# A nanobody against the helical face of a YlbF family regulator

The surface covered by this nanobody was a helical face of a YlbF family regulator from Eubacteriales, where aromatic and aliphatic side chains lay beside a more polar strip. All structures and effects on binding were assessed by computation, and none was measured.

Target sequence: MNEQIKSLTEQLKAVLAESTEVKEYLAARDAYMTDSELITLVNEYNVQSQVYDTESAKPEPDQLLLTSIRARVEEVYNKITENAHAKAFAEKESAVAAIYNEIYDTLQSIVVPEHHHDHDHSCGGDCCSCSGCH

Starting nanobody: QVQLQESGGGLVQAGGSLRLSCAASGSISNFGFMGWYRQAPGKQREFVAISFGLIELYAGSVKGRFTISRDNAKNTVYLQMNSLEPEDTAVYYCNVRRKGGDYWGQGTQVTVSA

Folding the sequences together gives this model.
Amino acid sequence: MNEQIKSLTEQLKAVLAESTEVKEYLAARDAYMTDSELITLVNEYNVQSQVYDTESAKPEPDQLLLTSIRARVEEVYNKITENAHAKAFAEKESAVAAIYNEIYDTLQSIVVPEHHHDHDHSCGGDCCSCSGCH
Amino acid sequence: QVQLQESGGGLVQAGGSLRLSCAASGSISNFGFMGWYRQAPGKQREFVAISFGLIELYAGSVKGRFTISRDNAKNTVYLQMNSLEPEDTAVYYCNVRRKGGDYWGQGTQVTVSA
Repeated sequence: MNEQIKSLTEQLKAVLAESTEVKEYLAARDAYMTDSELITLVNEYNVQSQVYDTESAKPEPDQLLLTSIRARVEEVYNKITENAHAKAFAEKESAVAAIYNEIYDTLQSIVVPEHHHDHDHSCGGDCCSCSGCH
Repeated sequence: QVQLQESGGGLVQAGGSLRLSCAASGSISNFGFMGWYRQAPGKQREFVAISFGLIELYAGSVKGRFTISRDNAKNTVYLQMNSLEPEDTAVYYCNVRRKGGDYWGQGTQVTVSA
């Protein structure tokens, strides 16, 4: 990699590392990974799933029990997805992803031809022509 | 529908390491549980490791020796097994659980010799 490119890349990294968005993402990630309620719910999901598997493997499974376990497993799953730390982490992850996508799109425009327009698109090949997408 | 294929099993001496892989043929979004289970001859299938996003849980007998991980770009789950003991000998199964679906691989044999 060219030395000038290396230097600019390290500067970009330094700016991103100090950004509000990355700092908030890292804090939300830590809160998510250490949330005792989430860890407890994941444990319950795992235990209930194991009980389901054991009962299902019996010669004459209790169908009412299986139905009850499935209902509880779904309830636990919903509680996990509604947890405040899980939601916050997803929001901060999206914010960081948006920054990275913007950087990626900027760099991508160097090598992706502008045109398409198909029709001018043209494309051939058909370019896709994009055309054909209608 | 999700189809799972395990690989990486085999014969290894005690103290050795193996890495199991589980490739999924369909999407395994971040909202699913992914895990590893094992079944030794004459025993019931037992929990080994499970992950939900970045949260990971392990059976007490493997904690500190085994590590679950995932590569979402490849739709693949891994189990790194270190410091293997003869008691780890089993068929290892990959599992994905999500709302409306419970998917299992066919298993890969791990044999740990003294």

Residues were numbered sequentially along each chain, without an antibody numbering scheme. At the start, binder F52, L54, I55 and L57 in CDR2 covered the region around target Y32 and V42. Binder F33 in CDR1 rested against target V42, Y45, Y77 and I80, binder F47 and I50 met target N46, and binder R97 in CDR3 formed a salt bridge with target D53. Each variant was built from, and compared with, the best design so far. All changes were in the binder.

## CDR2 and the surface around target Y32

L54Y+I55L was predicted to be deleterious. Binder L54 had lain against target R29, Y32, M33 and F89, and binder I55 against target Y32, L38 and V42. The variant could not be placed reliably, so a poor fit of the larger ring or the altered branching was only a possibility.

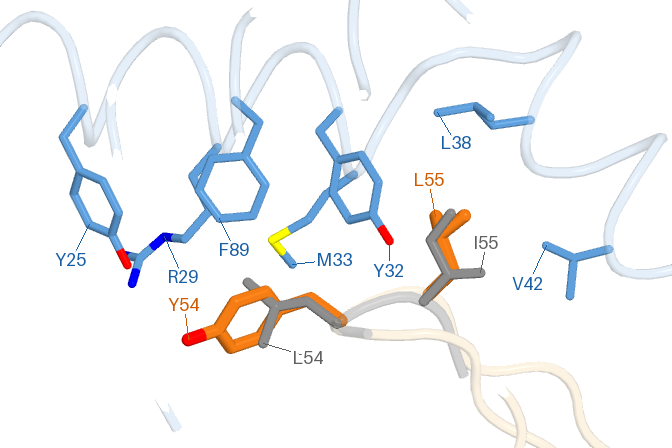
L54Y+I55L near target R29, Y32, M33 and L38, with old side chains in gray, new ones in orange and target residues in blue. Throughout, dashed lines are the polar contacts of just the one model drawn; the text counts only contacts that most of the models share.

F52I+I55M+L57F was expected to reduce affinity greatly. Binder F52 had contacted target V42 and I80 and made a backbone hydrogen bond to target Y32, while binder I55 and L57 also met target V42. No dependable binding mode emerged although all three replacements were hydrophobic, suggesting that shape also mattered.

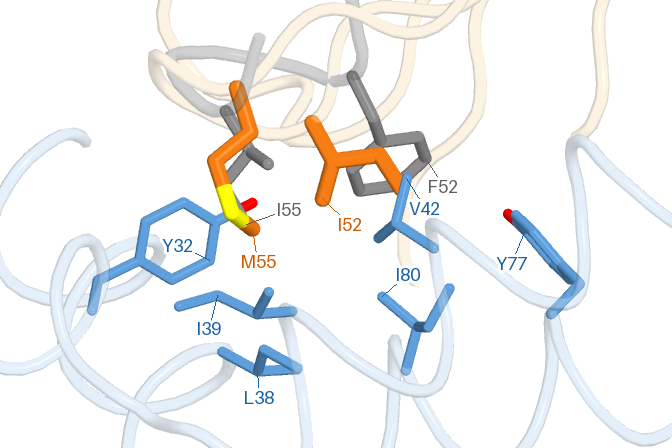
F52I and I55M beside target Y32, L38, V42 and I80.

## CDR3 near target Y77 and the neighboring loops

N30S+R98T was predicted to be beneficial and was carried forward. Binder position 30 had no persistent contact before or after, while position 98 exchanged a glancing contact with target Y45 for one with target Y77. Elsewhere, binder F52 gained packing against target Y32, and binder L57 against target N46. The benefit may have been indirect and could not be assigned to either change.

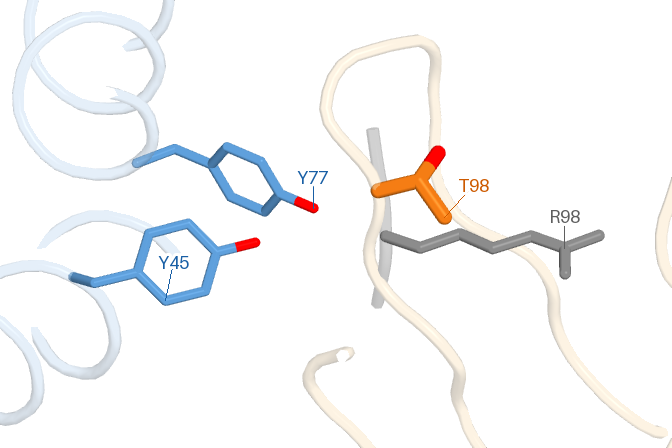
R98T with target Y45 and Y77.

For F52M+G53I+I55Y, the prediction was strongly harmful. Binder F52 and I55 had both packed against target Y32 and V42, with G53 just brushing that tyrosine. The new contacts were uncertain, but replacing glycine and enlarging position 55 may have crowded the loop.

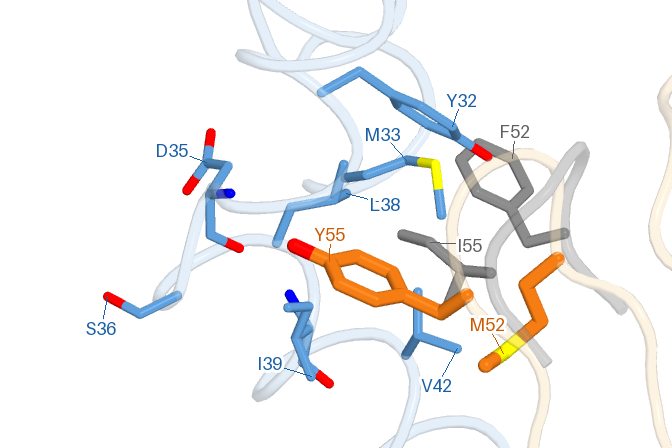
F52M and I55Y, overlaid on the earlier design's pose, near target Y32, M33, L38 and V42.

S30N+K99R was predicted to be neutral and was not retained. Binder R99 kept the lysine's packing against target Y77 and hydrogen bond to target N78, and added a salt bridge to target E74. Binder position 30 still lacked a steady contact. Losses between binder L54 and target Y32, and between binder L57 and target N46, may have offset the new charge pair.

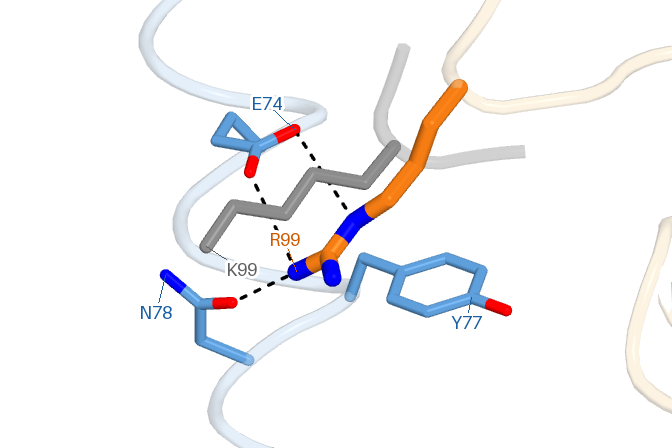
K99R beside target E74, Y77 and N78.

K99G+G100P was expected to enhance affinity and became the best design so far. Binder G99 gave up the hydrogen bond to target N78 and only grazed target Y45 and Y77, while binder position 100 remained without a stable partner. Binder F31 lost target A90 but gained target Y77 and K87, and binder N72 formed a hydrogen bond to target E93. Glycine permits unusual backbone angles and proline restricts them, so the pair may have reshaped CDR3 and adjusted how the nanobody sat.

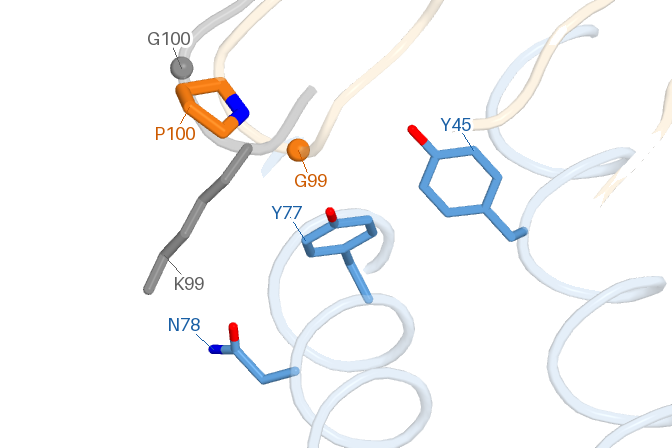
K99G+G100P near target Y45, Y77 and N78.

## CDR2 along target V42, N43 and N46

L54A+L57Q was predicted to be harmful. Binder A54 kept target R29 and M33 and gained target Y32, but no longer reached target F89. Binder Q57 hydrogen-bonded to target N46 while losing the leucine's contact with target V42. The polar gains, including a bond from binder R97 to target S49, apparently did not repay the lost hydrophobic packing.

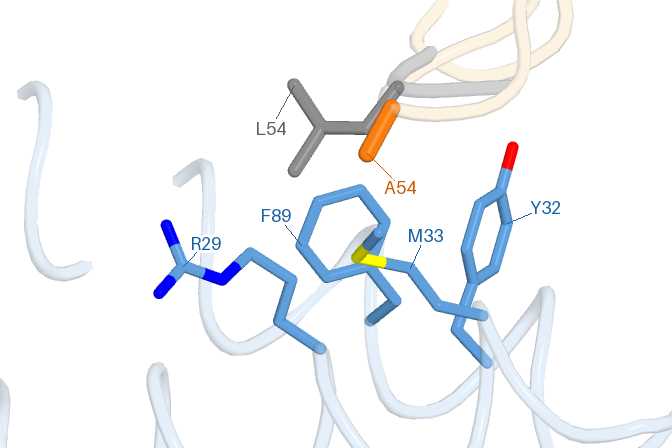
L54A among target R29, Y32, M33 and F89.

A large reduction in affinity was expected from F52Y+G53K+I55G. It removed the binder side chain that had covered target Y32, L38 and V42, and added a hydroxyl and a charge at neighboring positions. Any of these could have disturbed the largely nonpolar contact, but the variant's placement was unresolved.

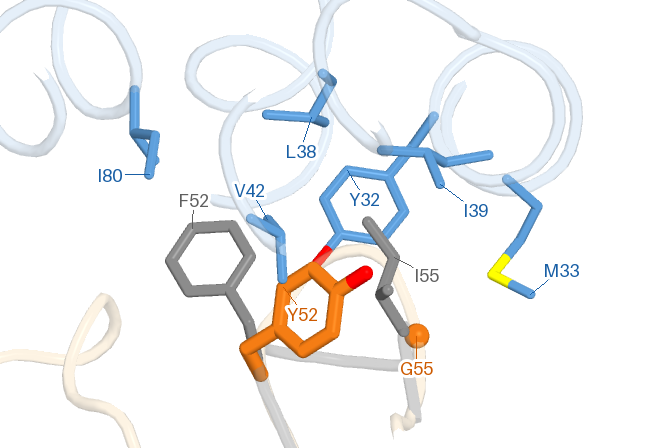
F52Y and I55G, superimposed on the earlier design's pose, with target Y32, L38, V42 and I80.

F52V+L54A+L57Q was predicted to be helpful, and all three changes were kept. Binder V52 retained the backbone hydrogen bond to target Y32 and contact with target V42, but gave up the ring's packing against target Y32 and I80. Binder A54 now reached target F89 as well as R29, Y32 and M33. Binder Q57 touched target V42 and hydrogen-bonded to target N43 and N46, amide to amide. Because L54A+L57Q alone had been unfavorable, F52V made the difference in this background, perhaps by letting the loop settle closer.

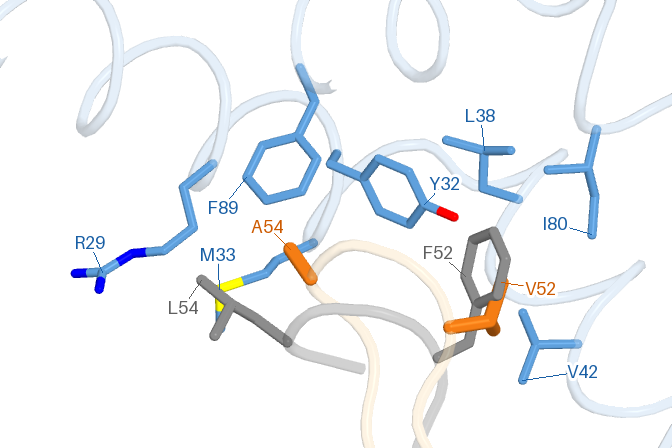
F52V and L54A with target Y32, M33, V42, I80 and F89.

## The hydrophobic center and the rim at target A90

S30F+F33I+I55K was predicted to be highly deleterious. Binder F30 packed against target F89, A90 and E93, which serine had only skimmed, but binder positions 31 and 33 both lost target I80. Binder K55 hydrogen-bonded to the backbone of target Y32 and M33, yet lost target I39 and brought a charge to a nonpolar patch. Central packing probably counted for more than the added contacts.

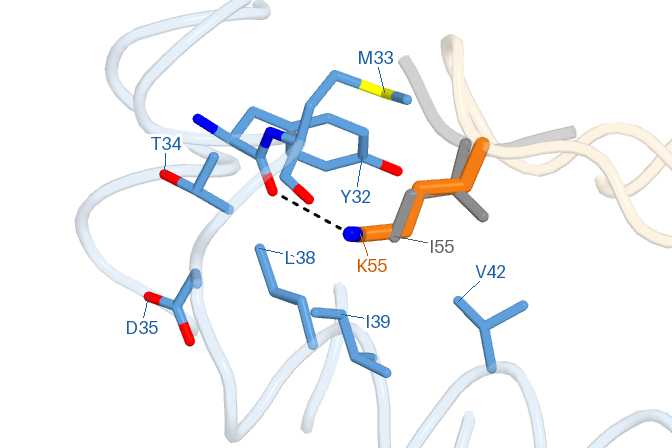
I55K beside target Y32, M33, L38, I39 and V42.

V52T+Q57Y+R97K was expected to lower affinity sharply. Threonine put a hydroxyl where binder V52 had met target V42, tyrosine removed the amide bonded to target N43 and N46, and lysine replaced the arginine lying against target Y45. Without a credible complex, their effects could not be separated.

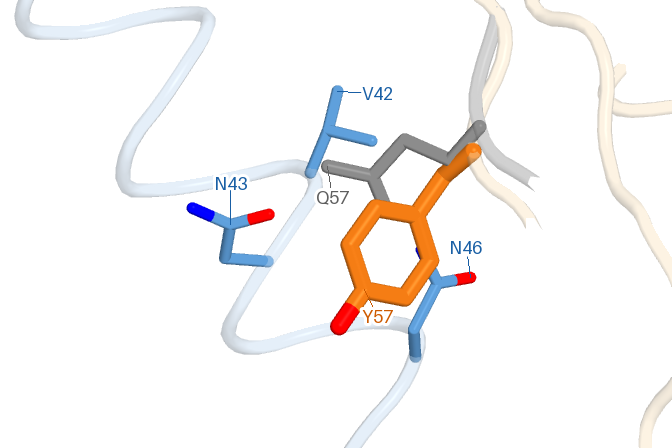
Q57Y with target V42, N43 and N46.

S30V+V52W was predicted to be very harmful. Binder V30 contacted target A90, and binder W52 kept the backbone hydrogen bond while spreading across target Y32, L38, V42, I80 and A86. However, binder F31, I50 and A54 lost target I80, Y45 and Y32, respectively. The bulky indole may have made its contacts at its neighbors' expense.

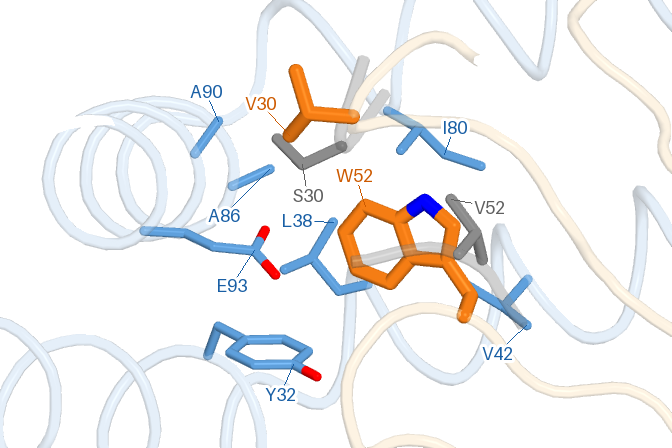
S30V+V52W near target Y32, V42, I80, A86 and A90.

A strongly deleterious effect was predicted for F33W+G53D. Binder F33 had fitted among target Y45, Y77 and I80, and binder G53 had lightly touched target Y32 and F89. The bound arrangement was uncertain, although an oversized ring or a carboxylate beside aromatic residues were plausible liabilities.

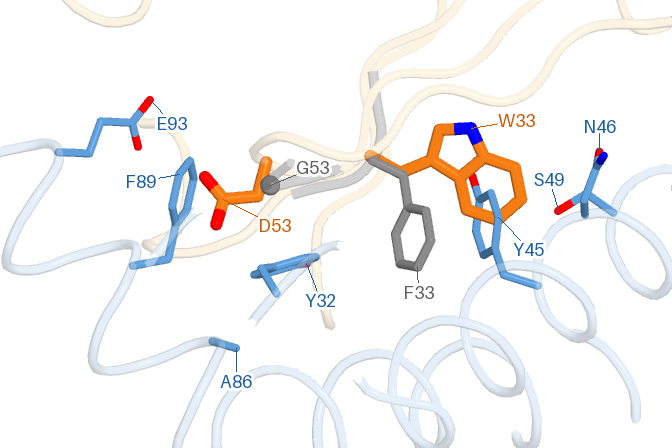
F33W+G53D, laid over the earlier design's pose, with target Y32, Y45 and F89.

S30M+D102Q was predicted to be harmless but brought no advantage and was set aside. Binder M30 lay against target F89, A90 and E93, and binder position 102, previously without a steady partner, grazed target Y52 and D53. Other contacts were traded, with binder F31 gaining target Y32 but losing target I80. Both changed positions appeared tolerant.

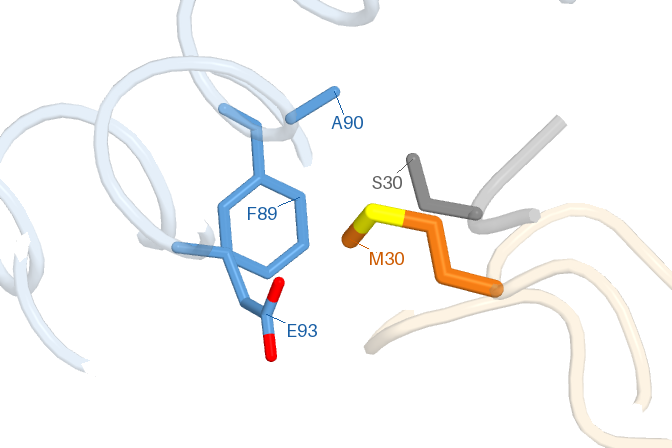
S30M beside target F89, A90 and E93.

## The CDR2 tip and the contacts with target Y45

F33Y+A54I was expected to reduce affinity substantially. It added a hydroxyl to the binder ring nestled among target Y45, Y77 and I80, and a branched side chain where alanine had met target R29, Y32, M33 and F89. Either site may have lacked room, but no trustworthy geometry was available to confirm this.

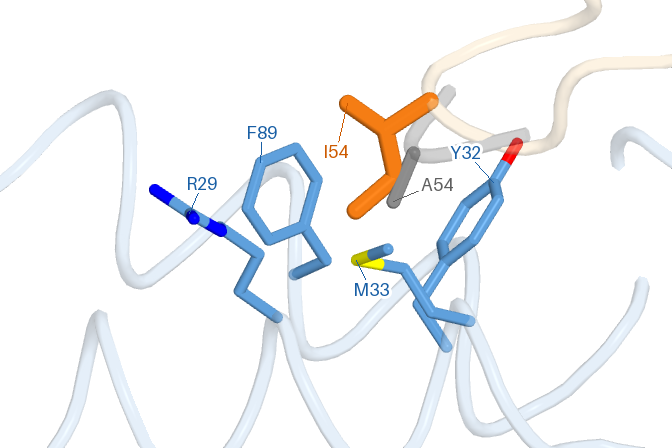
A54I among target R29, Y32, M33 and F89.

The prediction for A54P+I55V+R97H was neutral, and the best design so far stayed unchanged. Binder P54 preserved the alanine's contacts. Binder V55 kept target Y32 and gained target M33, but lost target L38, I39 and V42, while binder H97 retained target Y45 and added target V73. Compact nonpolar residues thus seemed acceptable at the tip, even though binder V52 lost its backbone hydrogen bond.

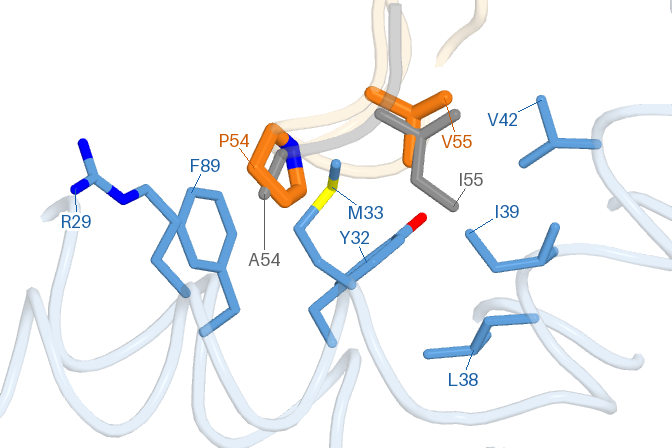
A54P and I55V with target R29, Y32, M33, L38 and V42.

G53Q+I55E was predicted to be severely harmful. Binder G53 acquired a side chain near target Y32 and F89, and an acid replaced the isoleucine covering target Y32, L38, I39 and V42. The new contacts could not be established, though burying a carboxylate there would probably be costly.

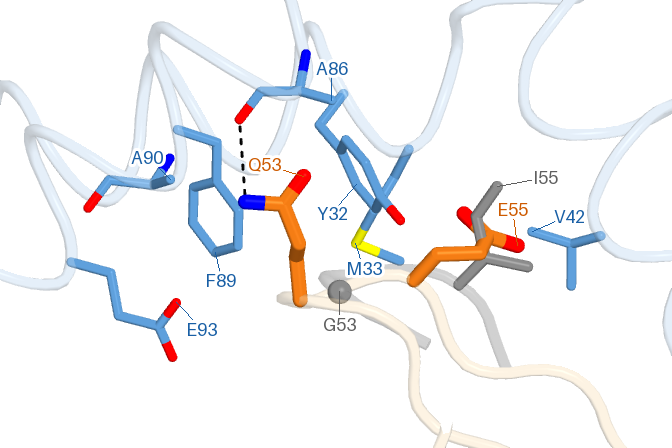
G53Q+I55E near target Y32, M33, V42 and F89.

Affinity was expected to fall steeply with V52L+A54I+R97V. The binder residues facing target V42 and Y32 grew, while the one against target Y45 shrank. No well-defined complex resulted. A54I had also appeared in an earlier unfavorable variant, but was never tested alone.

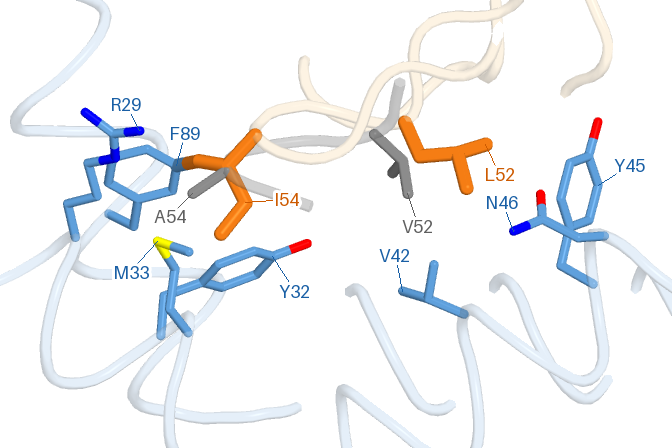
V52L and A54I with target R29, Y32, M33, V42 and F89.

## The whole interface

The best design overall carried N30S+F52V+L54A+L57Q+R98T+K99G+G100P. It was predicted to bind far better than the starting nanobody, and its interface was modelled with confidence.

Final nanobody: QVQLQESGGGLVQAGGSLRLSCAASGSISSFGFMGWYRQAPGKQREFVAISVGAIEQYAGSVKGRFTISRDNAKNTVYLQMNSLEPEDTAVYYCNVRTGPGDYWGQGTQVTVSA

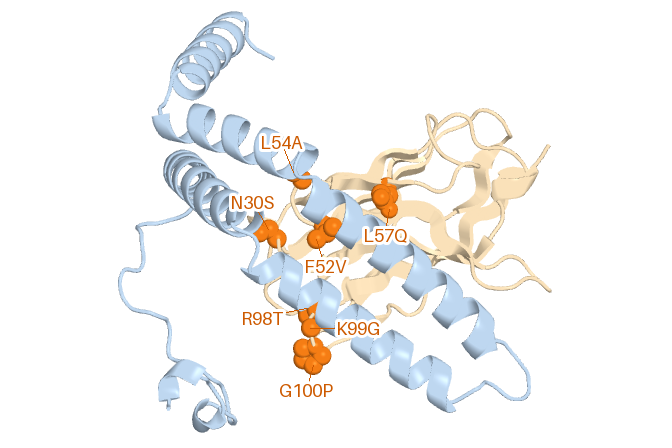
The final complex, with the target in pale blue, the binder in pale orange and side chains differing from the start as orange spheres.

The predictions favored a compact CDR2 over target Y32 and V42, with binder V52, G53, a small residue such as alanine or proline at 54, and isoleucine or valine at 55. Alongside V52, binder Q57 supplied an amide for target N43 and N46. Binder F31 and F33 provided phenyl rings for the surface around target Y77 and I80, supported by binder F47, I50 and R97 around target Y45 and N46. Framework Q44 and N72 added hydrogen bonds to target T54 and E93. In CDR3, the favored T98, G99 and P100 made little direct contact and may have acted through loop shape.

The predictions disfavored variants that replaced binder F33 or G53, put isoleucine or tyrosine at 54, placed a charge, a ring or glycine at 55, or exchanged V52 for something larger or more polar. These changes came in combinations, so individual blame remained uncertain. Extra contacts at rim positions 30, 99 and 102 brought no evident predicted gain, and the computed preference was for a close fit at the hydrophobic center.